# Substitution by substitution: an antibody Fv against a Bacillus cereus group protein

The target is Group-specific protein from the Bacillus cereus group.

Target sequence: MAVYKVEFSYDSGNSAYVLVETDMTHVQITNHFGNKLTDCAAIGYVREGQSRILALNNVTSITIALLTTAPNAVNIKDFIYYGK

Starting antibody, heavy-chain and light-chain variable domains: VH: QVQLPESGPRLVKPSETLSLTCSVSGESISSNYYDWTWIRQHPGKGLEWIGNILSSGNANYSPSLKTRLTISIDTSKNQFYLRLNSATAADTAVYYCARGRDIFFVVSGSDNGMAVWGQGTTVTVSS VL: DIVMTQSPLSLPVTPGEPASISCRSSQSLVLGPDEAVLDWYLQKPGQSPQLLIYLNSNRASGVPDRFSGSGSGTYFTLKISRVEAEDVGVYYCMQDLQSPRTFGQGTKVEIK

Computed backbone of the complex, before any changes:
């Protein structure tokens, strides 16, 4: 299992990121979230007992970095994707 | 400038409810990037995080207080609240509100962490 | 809960000399090679706490560059390169990685 920081940059200049645990390679996770920008309006997940929704409509870029460790990463299979 | 004054009764009798208000000025409490936090400090002691709330109304509580504690928010008044039931002398403290931030959100031009604090209000629980 | 342990608890200092405060966490606070989710706060006498350092090594706005944070894993250090009289107060480390947020016990810095 690897942990990635997946950062979404918005046209406002703000950003948000999720910490993702997955067996995917860097290329595979890049393609995965690249496809979600095309296909989905939002990503849902649970962190610290709180449901969160990350809007994708105004994202201008994604940055993905491999991390050595990160507690409380969300397993990629536990994301919920909302359609456009 | 963002300010977070605390208000409420300074003297609470044992077994009654300790109730405090944090009034947020200079920004909207409805921000997706901040959480709204209560911290307390017993006389001569250190800081204790007691809970927070998101603008959605979703709150987290310190496990030691969870059974007695309610944190709530009113976005139309730009305020959030602390209620601590069944008060005892052990709840005597200075209570602070603060603006926290989930480290997973970056707000351009703003520091992470609890960069904004209220002035603190002393609550004494005594007969 | 993540336990934060500070050392020393009392630190008498002479103005102009360096000072160092350590903080140990019961679990790793590291988010990759660049970041640990560890903040430092100063509470001056009679005042509310103020943020000094966030994410281990970033000075908050308005904080003098004589303050620096470093560390990794479970061990972190706040350094004051040249202590000034206005630096007296109680210093707290805090982990902001997960709920409940937890502080160290505090380090009282005072002029000897």
């Amino acid at each position: 299992m690897a942990v990635y920081k997946v950062e979404f940059s918005y046209d406002s200049g703000n950003s948000a990121y999720v910490l993702v645990e997955t067996d995917m390679t860097h290329v595979q996770i890049t393609n995965h979230f690249g496809n979600k920008l095309t296909d989905c309006a939002a990503i849902g997940y649970v962190r610290e007992g709180q449901s969160r929704i990350l809007a994708l409509n105004n994202v201008t870029s994604i940055t993905i970095a491999l991390l050595t460790t990160a507690p409380n990463a969300v397993n990629i299979k536990d994301f919920i994707y909302y359609g456009k | 400038q963002v300010q977070l004054p605390e208000s409420g009764p300074r003297l609470v009798k044992p077994s009654e409810t300790l109730s405090l208000t944090c009034s947020v000025s200079g920004e909207s409490i409805s921000s997706n990037y901040y959480d709204w936090t209560w911290i307390r400090q017993h006389p001569g002691k250190g800081l204790e995080w007691i809970g927070n709330i998101l603008s959605s109304g979703n709150a987290n509580y310190s496990p030691s207080l969870k059974t007695r504690l309610t944190i709530s928010i009113d976005t139309s008044k730009n305020q959030f609240y602390l209620r601590l039931n069944s008060a005892t002398a052990a709840d005597t403290a200075v209570y602070y509100c603060a603006r926290g931030r989930d480290i997973f959100f970056v707000v351009s031009g703003s520091d992470n962490g609890m960069a904004v604090w209220g002035q603190g209000t002393t609550v004494t629980v005594s007969s | 809960d993540i336990v934060m342990t500070q050392s020393p608890l009392s630190l008498p200092v002479t103005p102009g000399e360096p000072a160092s405060i350590s903080c140990r966490s019961s679990q790793s606070l590291v988010l990759g090679p660049d970041e640990a989710v560890l903040d430092w706060y100063l509470q001056k006498p009679g005042q509310s706490p103020q943020l000094l350092i966030y994410l281990n090594s970033n000075r908050a706005s308005g904080v003098p560059d004589r303050f620096s944070g470093s560390g990794s894993g479970t061990y972190f250090t706040l350094k004051i390169s040249r202590v000034e009289a206005e630096d007296v107060g109680v210093y707290y480390c805090m982990q902001d990685l997960q709920s409940p947020r937890t502080f160290g016990q505090g380090t009282k810095v005072e002029i000897k």

Residues are numbered sequentially along each chain. Both the structures and the effects described here were computed, not measured: each mutant was judged by comparing the interface scores a structure prediction model gave it with those of the best design so far.

## Light-chain Glu35Met

Binding strength for the light-chain Glu35Met mutant was predicted to be lower than for the current lead, which at this point was the starting antibody. The substitution sits in CDR-L1 and swaps a negatively charged side chain for a greasy, uncharged one. The model could not place either version on the target with confidence, so there were no trustworthy contacts to compare, and the cause of the loss stays open. The starting antibody remained the current lead.

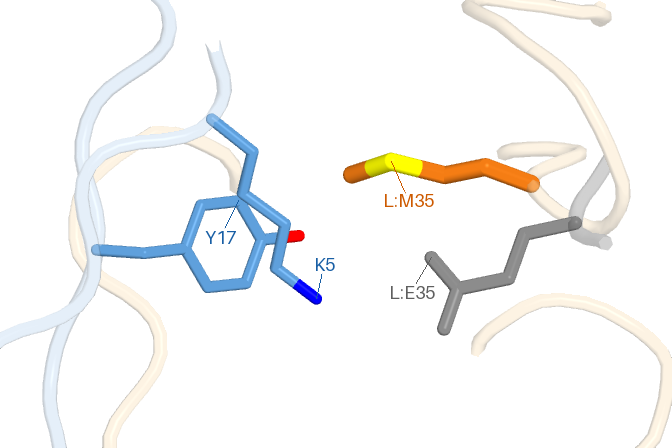
Light-chain Glu35Met, with the old side chain in gray, the new one in orange, and the target's Lys5 and Tyr17 in blue. Dashes in these pictures mark polar contacts in a single prediction; the description keeps to bonds found in a majority of the models.

## Heavy-chain Ile103Leu

With heavy-chain Ile103Leu, predicted target binding diminished. This residue lies in CDR-H3, the loop that is often central to antibody recognition. Isoleucine and leucine are equally greasy and equal in size, differing only in where the side chain branches, so this was a conservative substitution. Again neither version had a reliable placement on the target, and the contacts cannot explain the result. The starting antibody was kept.

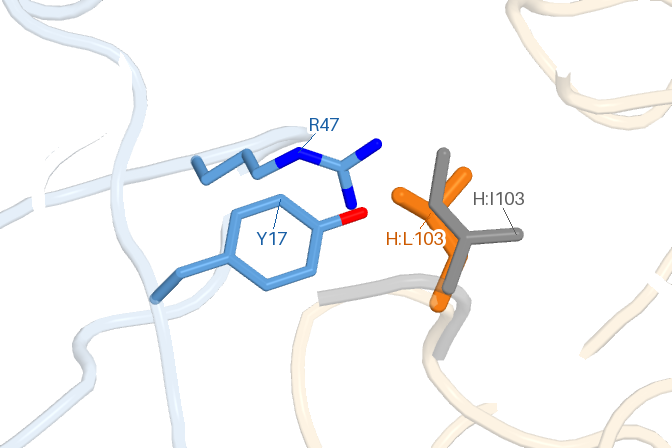
Heavy-chain Ile103Leu, shown with the target's Tyr17 and Arg47.

## Light-chain Gly32His/Pro33Glu

My read on light-chain Gly32His/Pro33Glu is a probable gain in affinity, going by the prediction. Both substitutions sit side by side in CDR-L1, and this mutant was the first to be placed on the target with confidence. His32 packed against the target's Leu19 and Leu67. Glu33 lay against Leu67, its side chain hydrogen-bonded to the backbone of Thr68, and its own backbone paired with that of Thr69. A likely reason is that the two new side chains offered contacts that glycine, which has no side chain, and proline, which has no polar group on its ring, could not. The pair was tested together, so the credit cannot be divided here. The double mutant became the current lead.

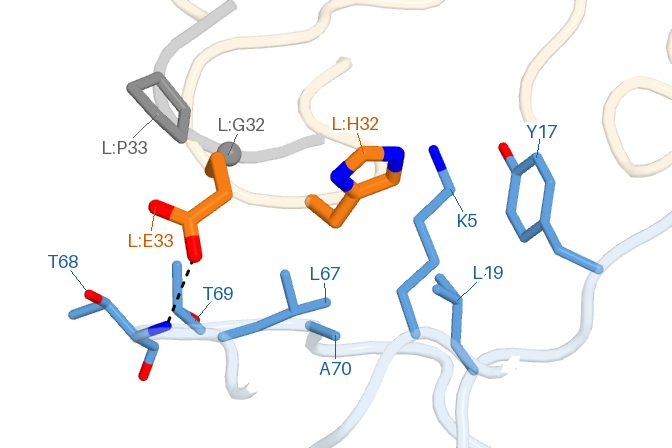
Light-chain Gly32His/Pro33Glu, with the old binder laid onto the new pose, and the target's Lys5, Tyr17, Leu19, Leu67, Thr68, Thr69 and Ala70.

## Heavy-chain Asp35Tyr

The heavy-chain Asp35Tyr mutant was a keeper, predicted to bind the target better. Asp35, in CDR-H1, had made no steady contact with the target. Tyr35 formed a hydrogen bond to the target's Arg52, perhaps because the larger side chain could reach it while still carrying a polar group. There was a price nearby in CDR-H2: heavy-chain Asn52 lost its hydrogen bond to Gln50, and Leu54 no longer packed on Gln50 and Arg52. On balance the prediction still favored tyrosine, and this mutant became the current lead.

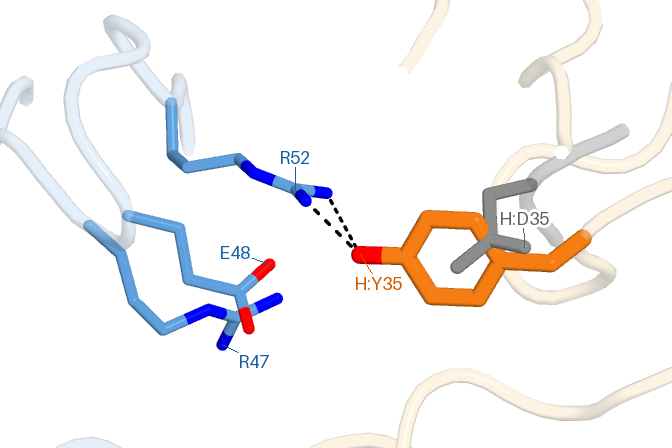
Heavy-chain Asp35Tyr, shown with the target's Arg47, Glu48 and Arg52.

## Heavy-chain Val106Asn

Binding strength for heavy-chain Val106Asn was predicted to be level with that of the current lead. Val106, in CDR-H3, met the target through its backbone, which hydrogen-bonded to the backbone of Ser15. Asn106 kept that link and added side-chain hydrogen bonds to Glu7 and Ser15. One might expect extra hydrogen bonds to help, but a polar group must give up water to make them, and that cost may have cancelled the benefit. The current lead kept its valine.

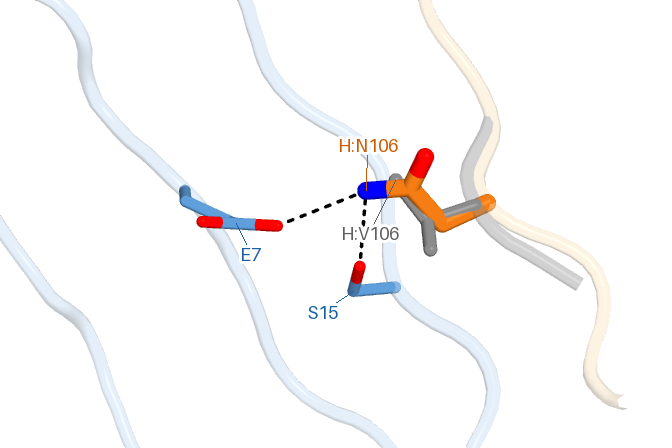
Heavy-chain Val106Asn, shown with the target's Glu7 and Ser15.

## Heavy-chain Phe104Tyr

For heavy-chain Phe104Tyr, predicted target binding was enhanced. This CDR-H3 residue sat at a rich spot: its ring packed on the target's Tyr17, Leu19 and Arg47, while its backbone paired with that of Tyr17. Tyrosine keeps the aromatic ring and adds a hydroxyl, and every one of these contacts survived. No new contact appeared, however, so the contacts show why the substitution was tolerated but not why it helped. The mutant became the current lead.

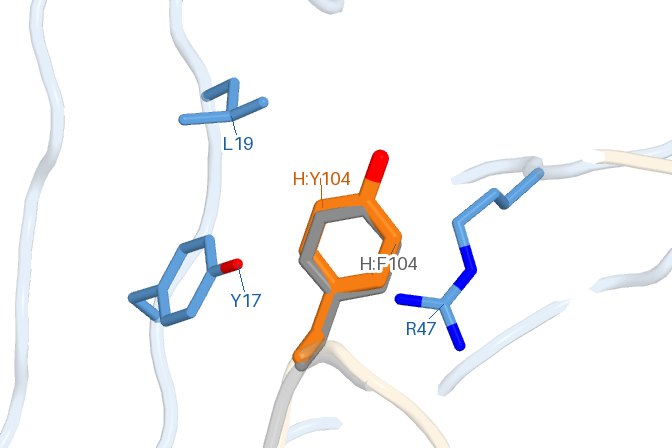
Heavy-chain Phe104Tyr, shown with the target's Tyr17, Leu19 and Arg47.

## Light-chain Glu33Met

My read on light-chain Glu33Met is a probable loss in affinity, and the predicted drop was large. In the current lead, Glu33 packed on the target's Leu67 and Thr68, and its side chain hydrogen-bonded to Thr68 and to the backbone of Thr68 and Thr69, alongside the backbone pairing with Thr69. Met33 kept only a slight touch on Leu67. Methionine is similar in length but cannot replace the hydrogen bonds of a carboxylate, which probably accounts for much of the loss. Its neighbors shifted too: light-chain Leu31 gained packing on Tyr17, while His32 lost its packing on Leu19. Because this was a lone substitution, it shows that Glu33 itself mattered to the prediction. The current lead kept it.

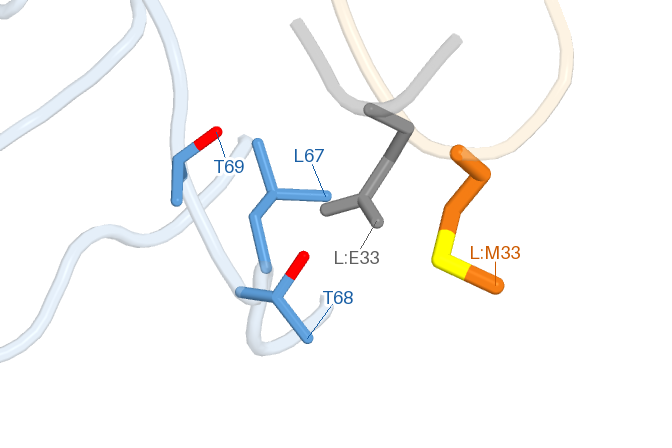
Light-chain Glu33Met, shown with the target's Leu67, Thr68 and Thr69.

## Heavy-chain Ala59Asn with light-chain Arg101His

The mutant joining heavy-chain Ala59Asn and light-chain Arg101His was a drop, predicted to bind the target worse. In CDR-H2, residue 59 hydrogen-bonded to the target's Gln50 through its backbone, and it did so with either side chain. In CDR-L3, Arg101 had formed a salt bridge with Glu48, whereas His101 made no steady contact. Histidine is shorter and mostly uncharged at neutral pH, so the lost salt bridge is a plausible cause, though the pair was never separated. The current lead stayed as it was.

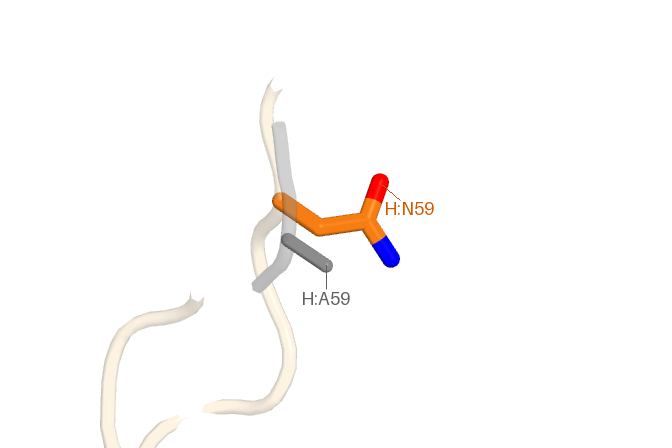
Heavy-chain Ala59Asn, with no target residue close enough to be drawn.

## Heavy-chain Ile103Pro with light-chain Leu31Ile

Binding strength for heavy-chain Ile103Pro with light-chain Leu31Ile was predicted to be higher than for the current lead. In CDR-H3, residue 103 held the target's Tyr17 by a backbone hydrogen bond, and Pro103 preserved it. In CDR-L1, Leu31 had packed on Leu19, whereas Ile31 only grazed Tyr17, Leu19, Ala70 and Pro71. The gains lay elsewhere: heavy-chain Tyr35 now hydrogen-bonded to Arg47, and light-chain His32 to Tyr17. Those added polar contacts may explain the improvement, but which substitution prompted them is unknown. The double mutant became the current lead.

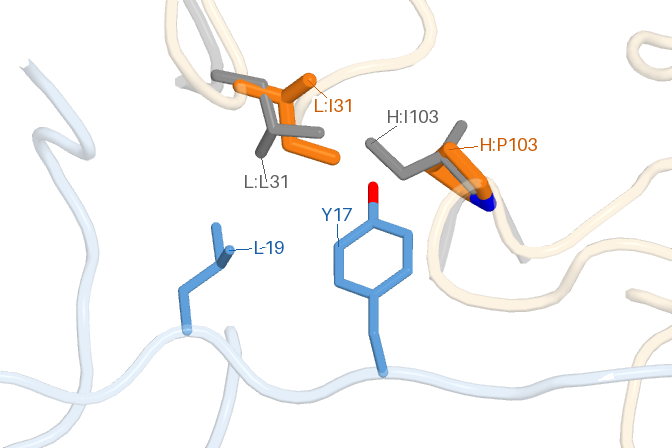
Light-chain Leu31Ile and heavy-chain Ile103Pro, shown with the target's Tyr17 and Leu19.

## Light-chain Ser99Thr

With light-chain Ser99Thr, target binding was predicted to be preserved. Ser99, in CDR-L3, hydrogen-bonded to the target's Glu48. Threonine carries the same hydroxyl plus one methyl group, and it kept the bond, which fits the unchanged result. Heavy-chain Tyr35 lost its packing on Arg52, with no visible penalty. The current lead retained serine.

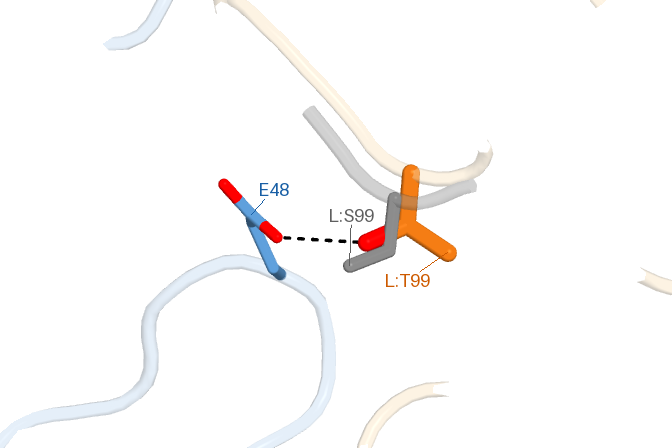
Light-chain Ser99Thr, shown with the target's Glu48.

## Heavy-chain Leu54Asn with light-chain His32Leu

My read on heavy-chain Leu54Asn with light-chain His32Leu is a probable and large loss in affinity, as predicted. In CDR-H2, Leu54 had only grazed the target's Arg52, and Asn54 only grazed Gln50 and Ser51. The bigger change was in CDR-L1. His32 had packed on Lys5, Tyr17, Leu19 and Leu67 and hydrogen-bonded to Tyr17; Leu32 still packed on Lys5, Tyr17 and Leu67 but, being nonpolar, could not make the hydrogen bond. Three heavy-chain hydrogen bonds also vanished, from Tyr35 to Arg47, from the backbone of Ala59 to Gln50 and from the backbone of Pro103 to Tyr17, while the backbone of Asn58 gained one to Gln50. The two substitutions cannot be told apart. The current lead was unchanged.

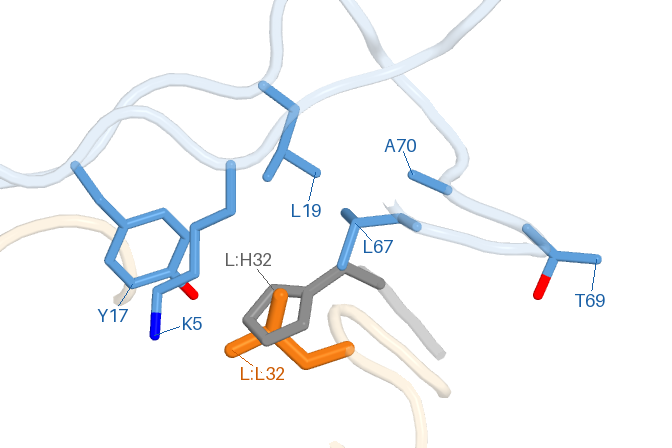
Light-chain His32Leu, shown with the target's Lys5, Tyr17, Leu19, Leu67, Thr69 and Ala70.

## Heavy-chain Asn60Asp with light-chain Ser99Lys

The mutant with heavy-chain Asn60Asp and light-chain Ser99Lys was a drop, predicted to bind the target far worse. In CDR-H2, Asp60 kept the hydrogen bond to the target's Gln50 that Asn60 had made. In CDR-L3, Lys99 traded serine's hydrogen bond to Glu48 for a salt bridge, but light-chain Arg101 lost its own salt bridge with that same residue. Two positive side chains may have competed for one negative partner. Heavy-chain Asn58 also lost its hydrogen bond to the backbone of Ser51, though Tyr104 gained one to Asn72. The current lead stayed in place.

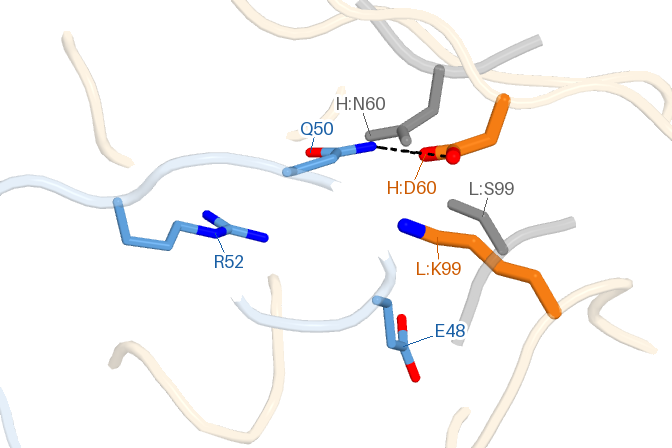
Heavy-chain Asn60Asp and light-chain Ser99Lys, shown with the target's Glu48, Gln50 and Arg52.

## Light-chain Glu33His/Ser99His

Binding strength for light-chain Glu33His/Ser99His was predicted to be far lower than for the current lead. Before the change, Glu33 in CDR-L1 packed on the target's Leu67 and Thr68 and hydrogen-bonded to the backbone of Thr68 and Thr69, while Ser99 in CDR-L3 hydrogen-bonded to Glu48. The mutant lost its confident placement altogether, so its new contacts cannot be read. Losing Glu33's carboxylate is a likely contributor, given the earlier methionine result, but the share due to His99 is unknown. The current lead kept both original residues.

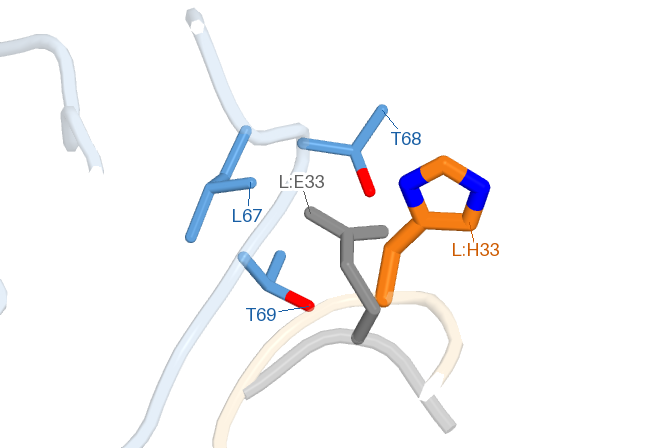
Light-chain Glu33His, shown with the target's Leu67, Thr68 and Thr69.

## Heavy-chain Tyr33Phe/Asn60Tyr

For heavy-chain Tyr33Phe/Asn60Tyr, predicted target binding was enhanced. In CDR-H1, Tyr33 had only brushed the target's Asn14, and Phe33 made no steady contact. In CDR-H2, Asn60's single hydrogen bond to Gln50 gave way to a Tyr60 that packed on Glu48 and Gln50 and hydrogen-bonded to Arg52. Heavy-chain Asn58 gained a hydrogen bond to Gln50, while Tyr35 lost both its hydrogen bond to Arg52 and its packing there. The larger surface of Tyr60 probably helped, although the pair was not separated. This mutant became the current lead.

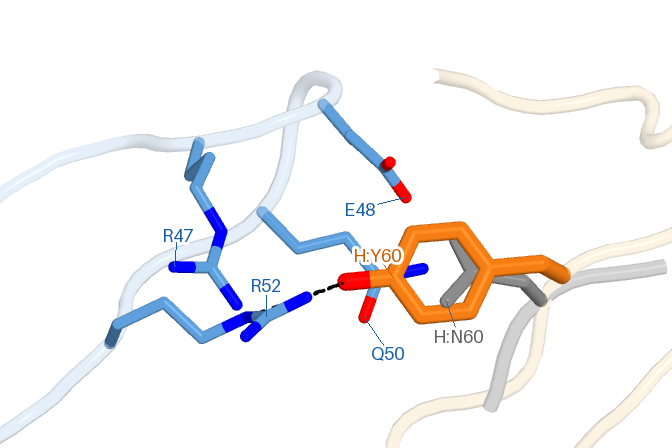
Heavy-chain Asn60Tyr, shown with the target's Arg47, Glu48, Gln50 and Arg52.

## Heavy-chain Tyr35Arg with light-chain Ser99Asp

My read on heavy-chain Tyr35Arg with light-chain Ser99Asp is a probable loss in affinity, and a large one by the prediction. Tyr35, in CDR-H1, had hydrogen-bonded to the target's Arg47, and Ser99, in CDR-L3, to Glu48. Each substitution set a charge near a target residue of the same sign, so repulsion is a reasonable suspect. The mutant had no confident placement, however, and the two effects cannot be separated. The current lead was retained.

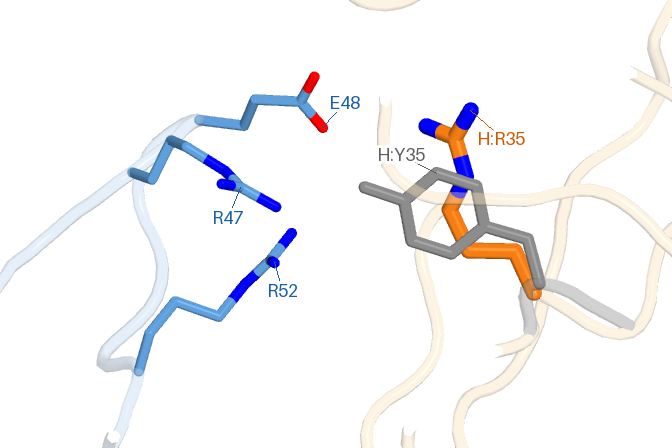
Heavy-chain Tyr35Arg, with the variant laid onto the earlier design's pose, and the target's Arg47, Glu48 and Arg52.

## The final design

The best design overall was the heavy-chain Tyr33Phe/Asn60Tyr mutant, carrying all the substitutions kept before it. It was predicted to bind far better than the starting antibody, and its placement on the target was confident.

Final antibody, heavy-chain and light-chain variable domains: VH: QVQLPESGPRLVKPSETLSLTCSVSGESISSNFYYWTWIRQHPGKGLEWIGNILSSGNAYYSPSLKTRLTISIDTSKNQFYLRLNSATAADTAVYYCARGRDPYFVVSGSDNGMAVWGQGTTVTVSS VL: DIVMTQSPLSLPVTPGEPASISCRSSQSLVIHEDEAVLDWYLQKPGQSPQLLIYLNSNRASGVPDRFSGSGSGTYFTLKISRVEAEDVGVYYCMQDLQSPRTFGQGTKVEIK

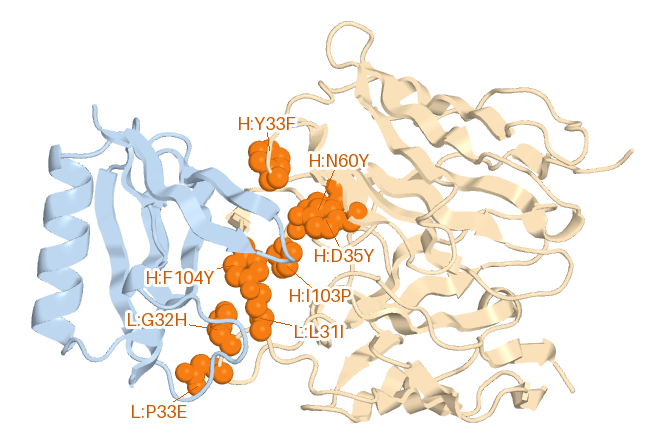
The whole final complex, with the target in pale blue, the binder in pale orange, and the side chains that differ from the start as orange spheres.

## What this target wants from a binder

The predictions favor a binder that combines aromatic packing, well-placed polar groups and charges matched to the target's own.

Light-chain position 33 gives the clearest lesson. It needs glutamate to hold the Thr68 and Thr69 loop; methionine alone was predicted to be much worse, and histidine fared badly alongside another change. Next to it, position 32 appears to suit histidine, which can pack on Tyr17, Leu19 and Leu67 and also hydrogen-bond to Tyr17, though it was only ever tested with a partner.

Around the target's Arg47 and Arg52, the predictions favor tyrosine at heavy-chain positions 35 and 104, and probably at 60. Heavy-chain Asp102 formed salt bridges with both arginines in the final design, but it was never varied. Adding positive charge here looks unwise.

Near Glu48, a small hydroxyl side chain at light-chain position 99 sufficed, with serine and threonine equivalent. Lysine, histidine and aspartate there all appeared in much weaker mutants, each with a second substitution. Light-chain Arg101 is probably worth keeping for its salt bridge.

Finally, heavy-chain positions 59, 103 and 106 met the target largely through their backbones. Side-chain changes there need care all the same: leucine at 103 was predicted to hurt, while proline came with a gain in a paired mutant. Extra hydrogen bonds, as at position 106, did not guarantee better predicted binding.